Reshaping a minibinder against a VapC family toxin

A tryptophan stood out on the largely helical, hydrophobic face of the target, a type II toxin-antitoxin system VapC family toxin from Campylobacterales. A three-helix minibinder of 67 residues was modelled against that face. All structures and changes in binding described here were computed, and none was measured.

Target sequence: MNKYILDTDIVSYLWDKKSAHHHKVVEHLNYLNDDDIVGISVISIYELTYGMDSFKNEELKAIFKNALEFLQNDQDTNIFSLDANGATFFSQLKLQYKKATGITAKDAKKNDLDLVIASISMGQEAILISNDGIFKRLAELEPKFKYENWLN

Starting binder: MSEKDKKLYAFAKKAYEELLEIFKDDPEVRKEVEKRFKEFEEALKKGSPIAIIEILGAIFGIIRENN

The two are predicted to dock like this:
């Protein structure tokens, strides 16, 4: 049994049949074992909520809001939260990234959201699924951080 | 079917029926809604880990394309 966390962009390709990447995401999901766990982080809930609030059609907005609420009420298996236990992972990743790239502390702060996402994944012992290049670099620096790019 | 699966199915069925009503005059969108509900049903029957993500995806994808 493996645990997978899809980032918001990967989820959006799953949902957008017109995307060139849609087929690749579906193919990977079809290869998973039936007892594998697939979910999203709480960061995706933030991003999806913002996207929903930009919708013009109130009836469709209400349907999606109800679906997000249903998912969150059933969250034990599918939404992965940020908590204080991830602080060690966040700190380790940030120090390793700064050392490897030579960026200043100020510039490193621009990566904090991605580092939080990676720290959630490490705390869950999950595999992060994303096409963002920072995660490839983080996985090279920290072997305990597991990462796959399903769009390659 | 588990109690969790029954609750998820009931929620999904209601959501898809609402979408079909909203798009009652758009046969192409209605075909897409029905196809996505069938995909959800198959995922749920298999015990697939993506069943709940499928219902979110169907709703979001339809909204994004028709908002």
């Amino acid at each position: 049994m493996n645990k997978y966390i899809l980032d918001t962009d990967i989820v959006s390709y799953l949902w957008d049949k017109k995307s060139a990447h849609h087929h690749k995401v579906v193919e990977h999901l079809n290869y998973l074992n039936d007892d594998d766990i697939v979910g999203i982080s709480v960061i995706s809930i933030y991003e999806l909520t913002y996207g929903m609030d930009s919708f013009k059609n109130e009836e469709l907005k209400a349907i999606f809001k109800n679906a997000l609420e249903f998912l969150q009420n059933d969250q034990d298996t599918n939404i992965f939260s940020l908590d204080a236990n991830g602080a060690t992972f966040f700190s380790q990743l940030k120090l390793q990234y700064k050392k490897a790239t030579g960026i200043t502390a100020k510039d490193a702060k621009k990566n904090d959201l991605d580092l939080v996402i990676a720290s959630i994944s490490m705390g869950q012992e999950a595999i992060l699924i994303s096409n963002d290049g920072i995660f490839k670099r983080l996985a090279e620096l920290e072997p305990k951080f597991k990462y796959e790019n399903w769009l390659n | 079917m588990s109690e969790k699966d029954k609750k998820l199915y009931a929620f999904a069925k209601k959501a898809y029926e609402e979408l079909l009503e909203i798009f009652k005059d758009d046969p192409e969108v209605r075909k897409e809604v029905e196809k996505r509900f069938k995909e959800f049903e198959e995922a749920l029957k298999k015990g697939s880990p993506i069943a709940i993500i499928e219902i979110l995806g169907a709703i979001f994808g339809i909204i994004r394309e028709n908002n």

The binder's third helix lay against that tryptophan, W15, and against target F55, F64 and L71. Its first helix covered target L60, I63 and F70, while its second reached target K17.

Round 1 tried E18→F in the first helix, which was predicted to weaken binding greatly. The glutamate had rested against target I63, but with phenylalanine the binder could not be placed reliably. A rigid ring may have been too bulky there, despite the hydrophobic neighbour.

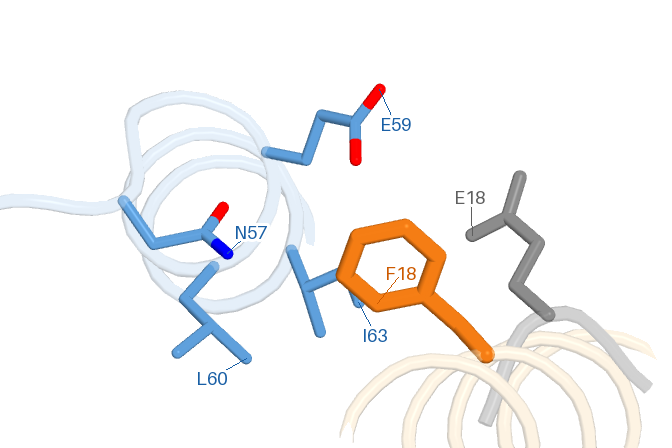
E18→F near target N57, E59, L60 and I63, with the old side chain in gray, the new one in orange and target residues in blue. Dashes in these pictures mark polar contacts in a single prediction; the text goes by what most predictions agree on, which may be fewer bonds.

In round 2, E39→Q in the second helix left predicted binding about the same and was not kept. A salt bridge to target K17 became a hydrogen bond, suggesting that a neutral polar partner served this lysine about as well as a charged one.

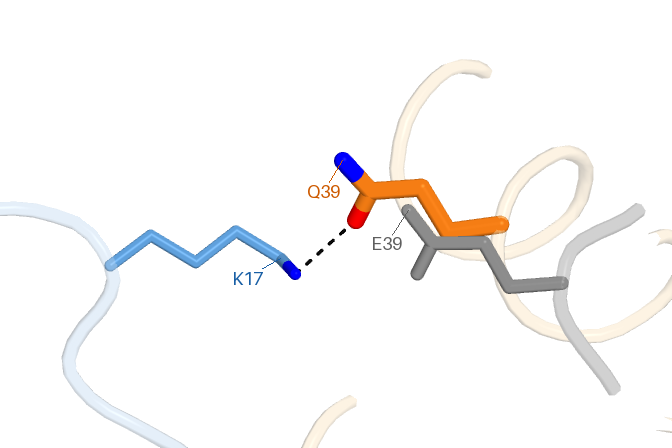
E39→Q beside target K17.

Round 3 tested E18→W, and predicted binding weakened sharply. As with phenylalanine, no dependable model of the complex emerged. The two results together suggested that the space beside target I63 suited a flexible, polar side chain better than an aromatic one.

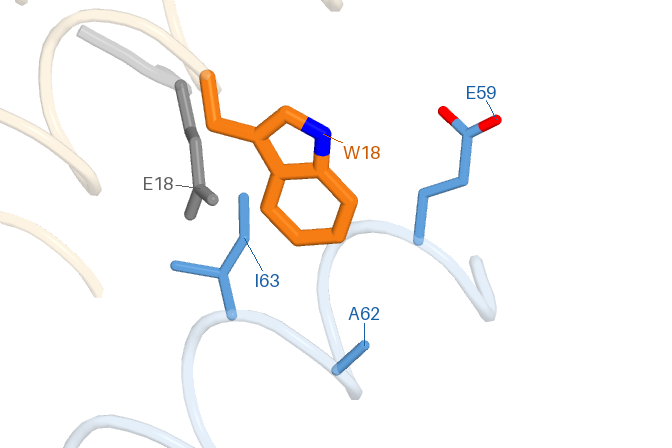
E18→W near target E59, A62 and I63.

Round 4 paired E32→Q + P49→H, with essentially no predicted effect on binding. Binder position 32, in the second helix, had no lasting contact either way. In the loop before the third helix, histidine kept the proline's contact with target V38, reached L32 and D34, and hydrogen-bonded to the backbone of N33. The extra contacts brought no evident benefit, and the starting design remained the running best.

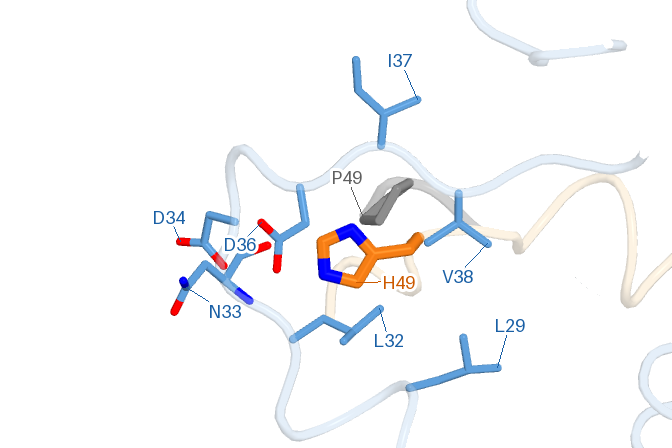
P49→H among target L32, N33, D34 and V38.

The combination in round 5, I22→L + E39→K + I53→K, was predicted to weaken binding severely, and its bound arrangement was uncertain. Binder I22 had lain against target E59 and L60, E39 had paired with target K17, and I53 had grazed target L14 and W15. Lysine at 39 could have repelled K17, and lysine at 53 would have brought charge to a nonpolar patch, but neither was tested alone.

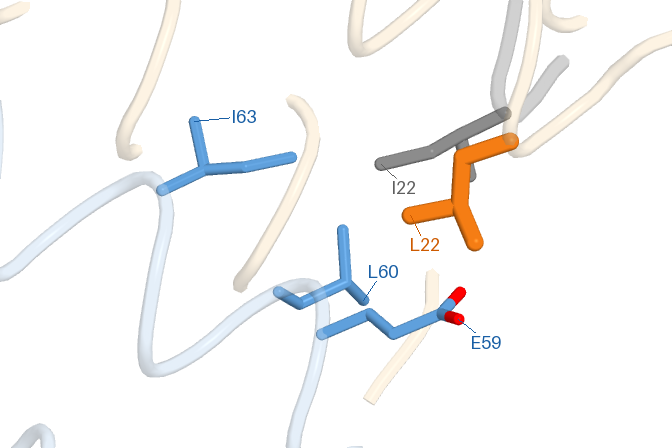
I22→L near target E59, L60 and I63.

Round 6 introduced F11→H + E18→I + P49→K, which weakened predicted binding. The original residues had touched separate parts of the target: F11 met N66, A67 and F70, E18 met I63, and P49 met V38. The variant's placement was too doubtful to show which change mattered.

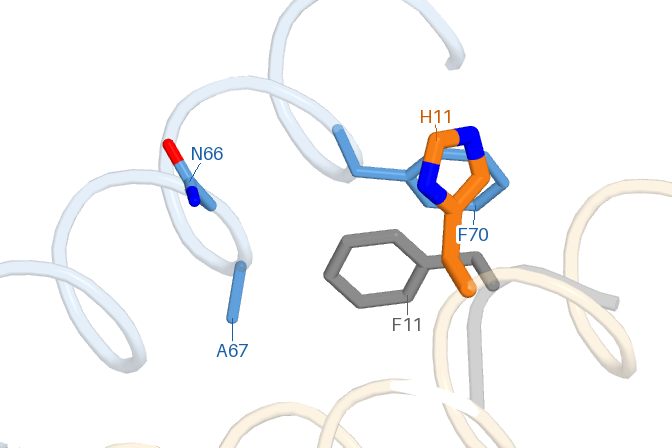
F11→H near target N66, A67 and F70, with the variant laid onto the earlier design's pose.

In round 7, I63→A in the binder's third helix was predicted to strengthen binding. Alanine retained the contacts with target F55 and L60 and added M52. Nearby, binder F60 gained target G51, and binder R64 settled against target F55. Removing a branched side chain probably let this end of the helix sit closer. The variant became the running best.

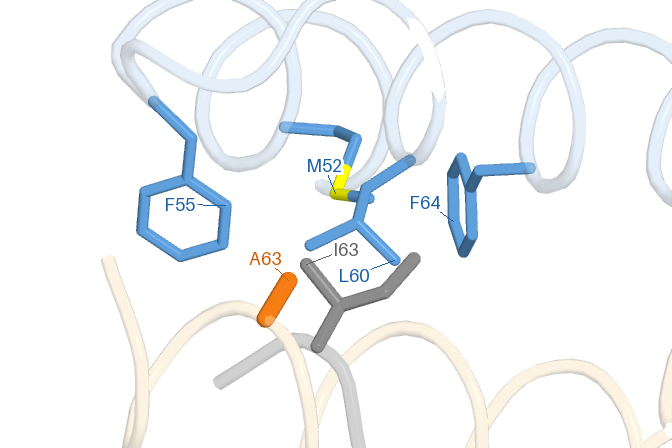
Binder I63→A among target M52, F55, L60 and F64.

Round 8 added F11→H + I50→T, a pair predicted to weaken binding and so discarded. In the first helix, histidine still met target N66, A67 and F70. In the third, threonine kept target L14 and L29 and added V38. Both substitutions brought polar groups to largely nonpolar surfaces, so either might have carried a cost for shedding water.

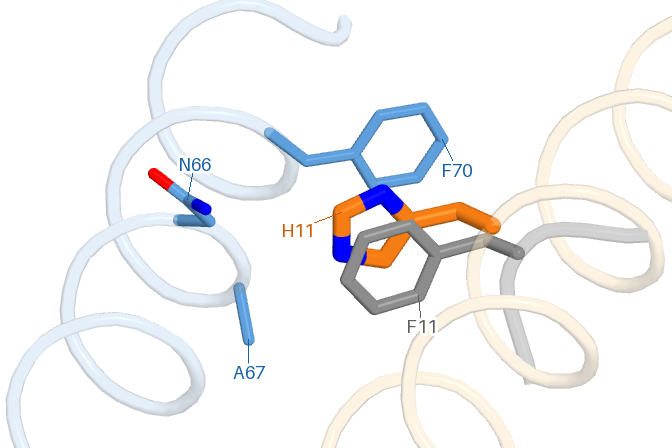
F11→H beside target N66, A67 and F70.

With K7→L + F23→L + E39→D in round 9, predicted binding became far weaker. Binder K7 had only brushed target F70, whereas F23 had leaned on target L60 and E39 had formed a salt bridge with target K17. Smaller side chains at 23 and 39 may have fallen short of their partners, although there was no trustworthy complex to confirm this.

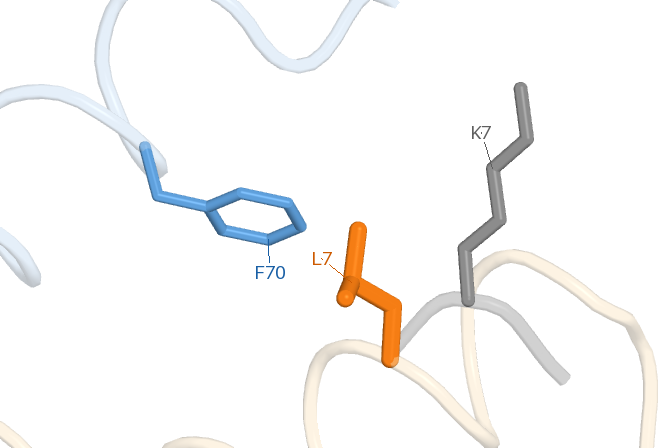
K7→L near target F70.

Round 10 combined F11→I + N67→D and was predicted to weaken binding. At the binder's C-terminus, aspartate preserved the contacts with target F55 and K56 and added a hydrogen bond to the backbone of N57. Isoleucine at 11 held target F70 but lost N66 and A67. The loss of the ring's broad coverage plausibly outweighed the new bond.

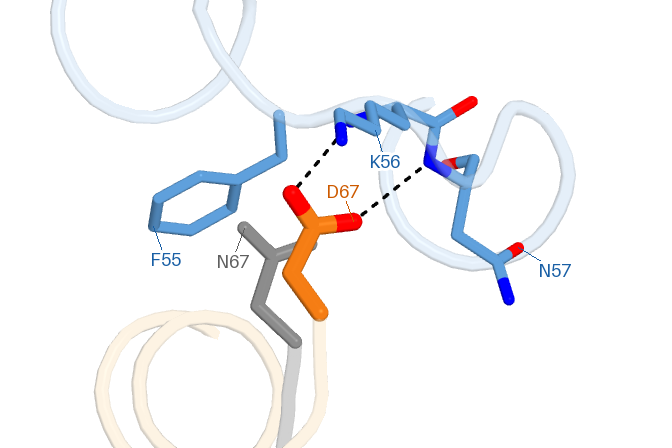
N67→D beside target F55, K56 and N57.

In round 11, R64→E in the third helix made little difference to predicted binding and was not adopted. The arginine had formed a salt bridge with target D16 in the starting design, but in the running best it simply lay against target F55. Glutamate did the same, which suggested that the contact depended little on charge.

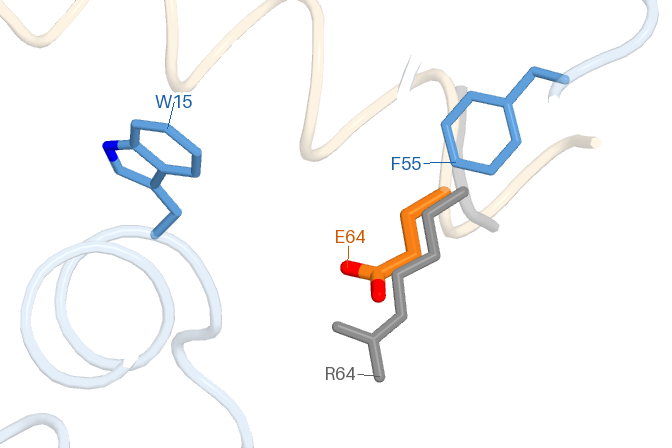
R64→E near target W15 and F55.

Round 12 brought I50→A + G61→S, both in the third helix, and predicted binding strengthened. Alanine stayed on target L29 but gave up L14. Serine hydrogen-bonded to the backbone of target W15, where glycine had offered no stable contact. Some packing was lost, between binder E39 and target K17 and between binder F60 and target G51. The new bond, the reduced bulk or both may have helped, and the pair was carried forward.

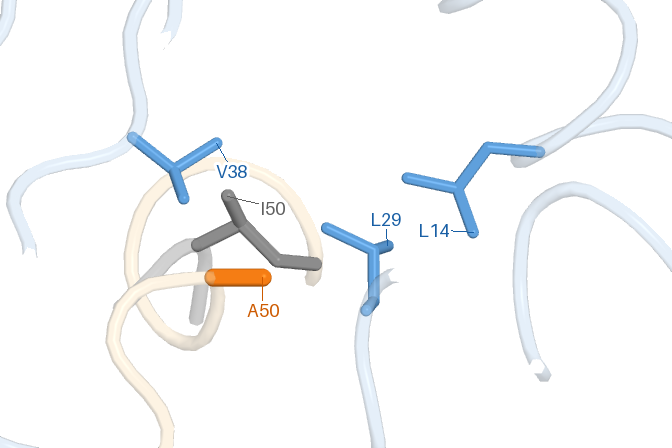
I50→A near target L14, L29 and V38.

Weaker binding was predicted for round 13, I22→V + G57→A + R64→E. Valine kept target E59 and L60, while glutamate barely reached target F55. Alanine at 57 pressed on target L14 and W15, and binder S61 gained packing on W15, but binder I53 and L56 lost their hold on that tryptophan. The added methyl group may have shifted the third helix, though this round could not separate the three changes.

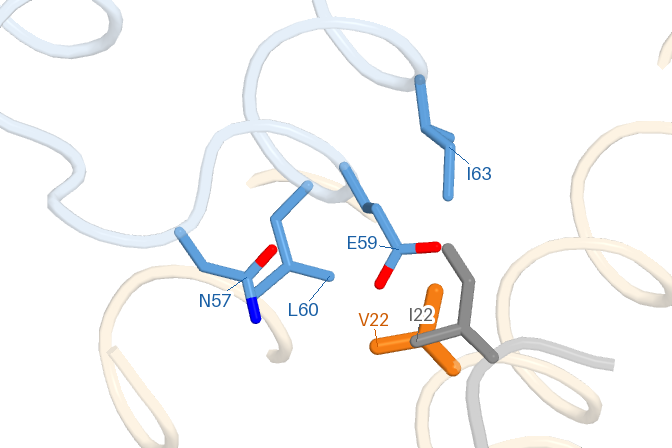
I22→V near target N57, E59, L60 and I63.

Round 14 changed three consecutive third-helix residues, I52→V + I53→L + E54→Y, and was predicted to strengthen binding. Valine kept target L71 and N78 and added Q75. Leucine packed against target V11 in place of W15, while its backbone still hydrogen-bonded to the tryptophan. Tyrosine covered target L14, which glutamate had scarcely reached. Binder F60 also gained target L48 and G51, although the first helix lost some contact with target L60 and I63. The trio apparently fitted this nonpolar surface better, and all three entered the running best.

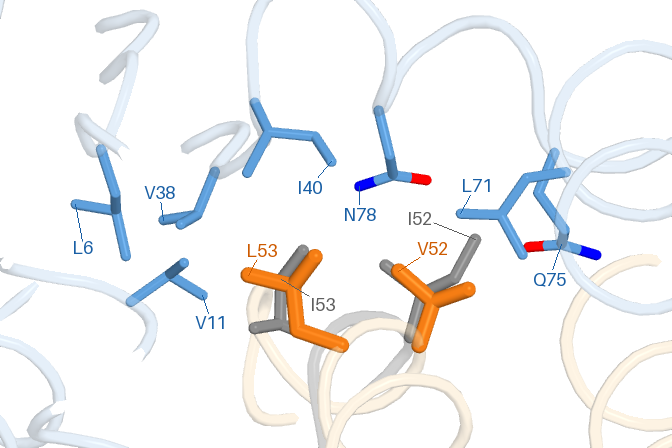
I53→L and I52→V among target V11, V38, L71, Q75 and N78.

Round 15 tested G57→A alone, and it weakened predicted binding. Glycine had only skimmed target W15, whereas alanine contacted both L14 and W15. In exchange, binder L53 lost target V11 and its hydrogen bond to W15, binder Y54 lost target L14, and binder R36 came close to the like charge of target K17. As in round 13, a methyl group here seemed to act as a wedge that displaced its neighbours. Glycine was retained.

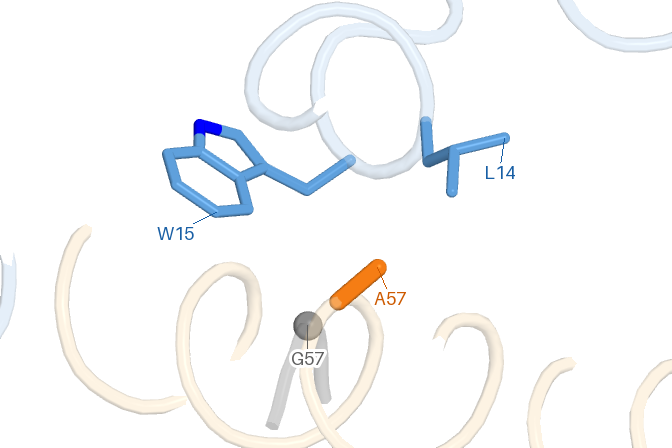
G57→A beside target L14 and W15.

In round 16, K7→R + I22→V + A50→T was predicted to weaken binding greatly. Arginine gained a salt bridge with target D74, valine kept target E59 while trading I63 for L60, and threonine touched target L29 and V38 as alanine had. Elsewhere, binder K4 lost hydrogen bonds to target Q75 and N78, and binder V52 left Q75. These losses may have contributed, but the contacts did not readily explain so large a drop.

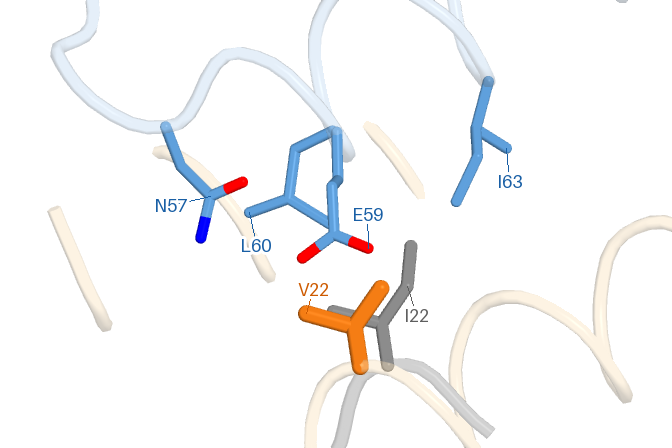
I22→V beside target N57, E59, L60 and I63.

The best design overall came from round 14. It carried I50→A + I52→V + I53→L + E54→Y + G61→S + I63→A, all in the third helix, and was predicted to bind far more strongly than the starting design, with a confidently modelled interface.

Final binder: MSEKDKKLYAFAKKAYEELLEIFKDDPEVRKEVEKRFKEFEEALKKGSPAAVLYILGAIFSIARENN

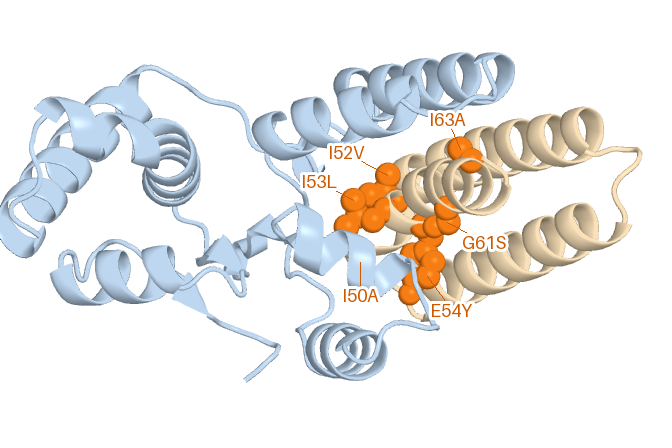
The whole final complex, with the target in pale blue, the binder in pale orange and side chains that differ from the start as orange spheres.

Against this target, the predictions favored a closely fitted third helix, with binder L56, I59 and F60 forming a hydrophobic core over target W15, F55, F64 and their neighbours. Around that core they favored small residues: glycine at 57 beside the tryptophan and alanine at 63 against target M52, F55 and L60, each supported by a single substitution. Alanine at 50 with a hydrogen-bonding serine at 61 was favored as a pair, and V52, L53 and Y54 as a group. Elsewhere on the binder, the best model kept aromatic rings at 11 and 23, glutamate at 18, hydrogen bonds from K4, and a polar partner for target K17 at 39.

The predictions argued most directly against aromatic rings at binder position 18 and added bulk at 57. Replacing F11, changing I22 or placing threonine at 50 also accompanied weaker predicted binding, though only in combination with other substitutions.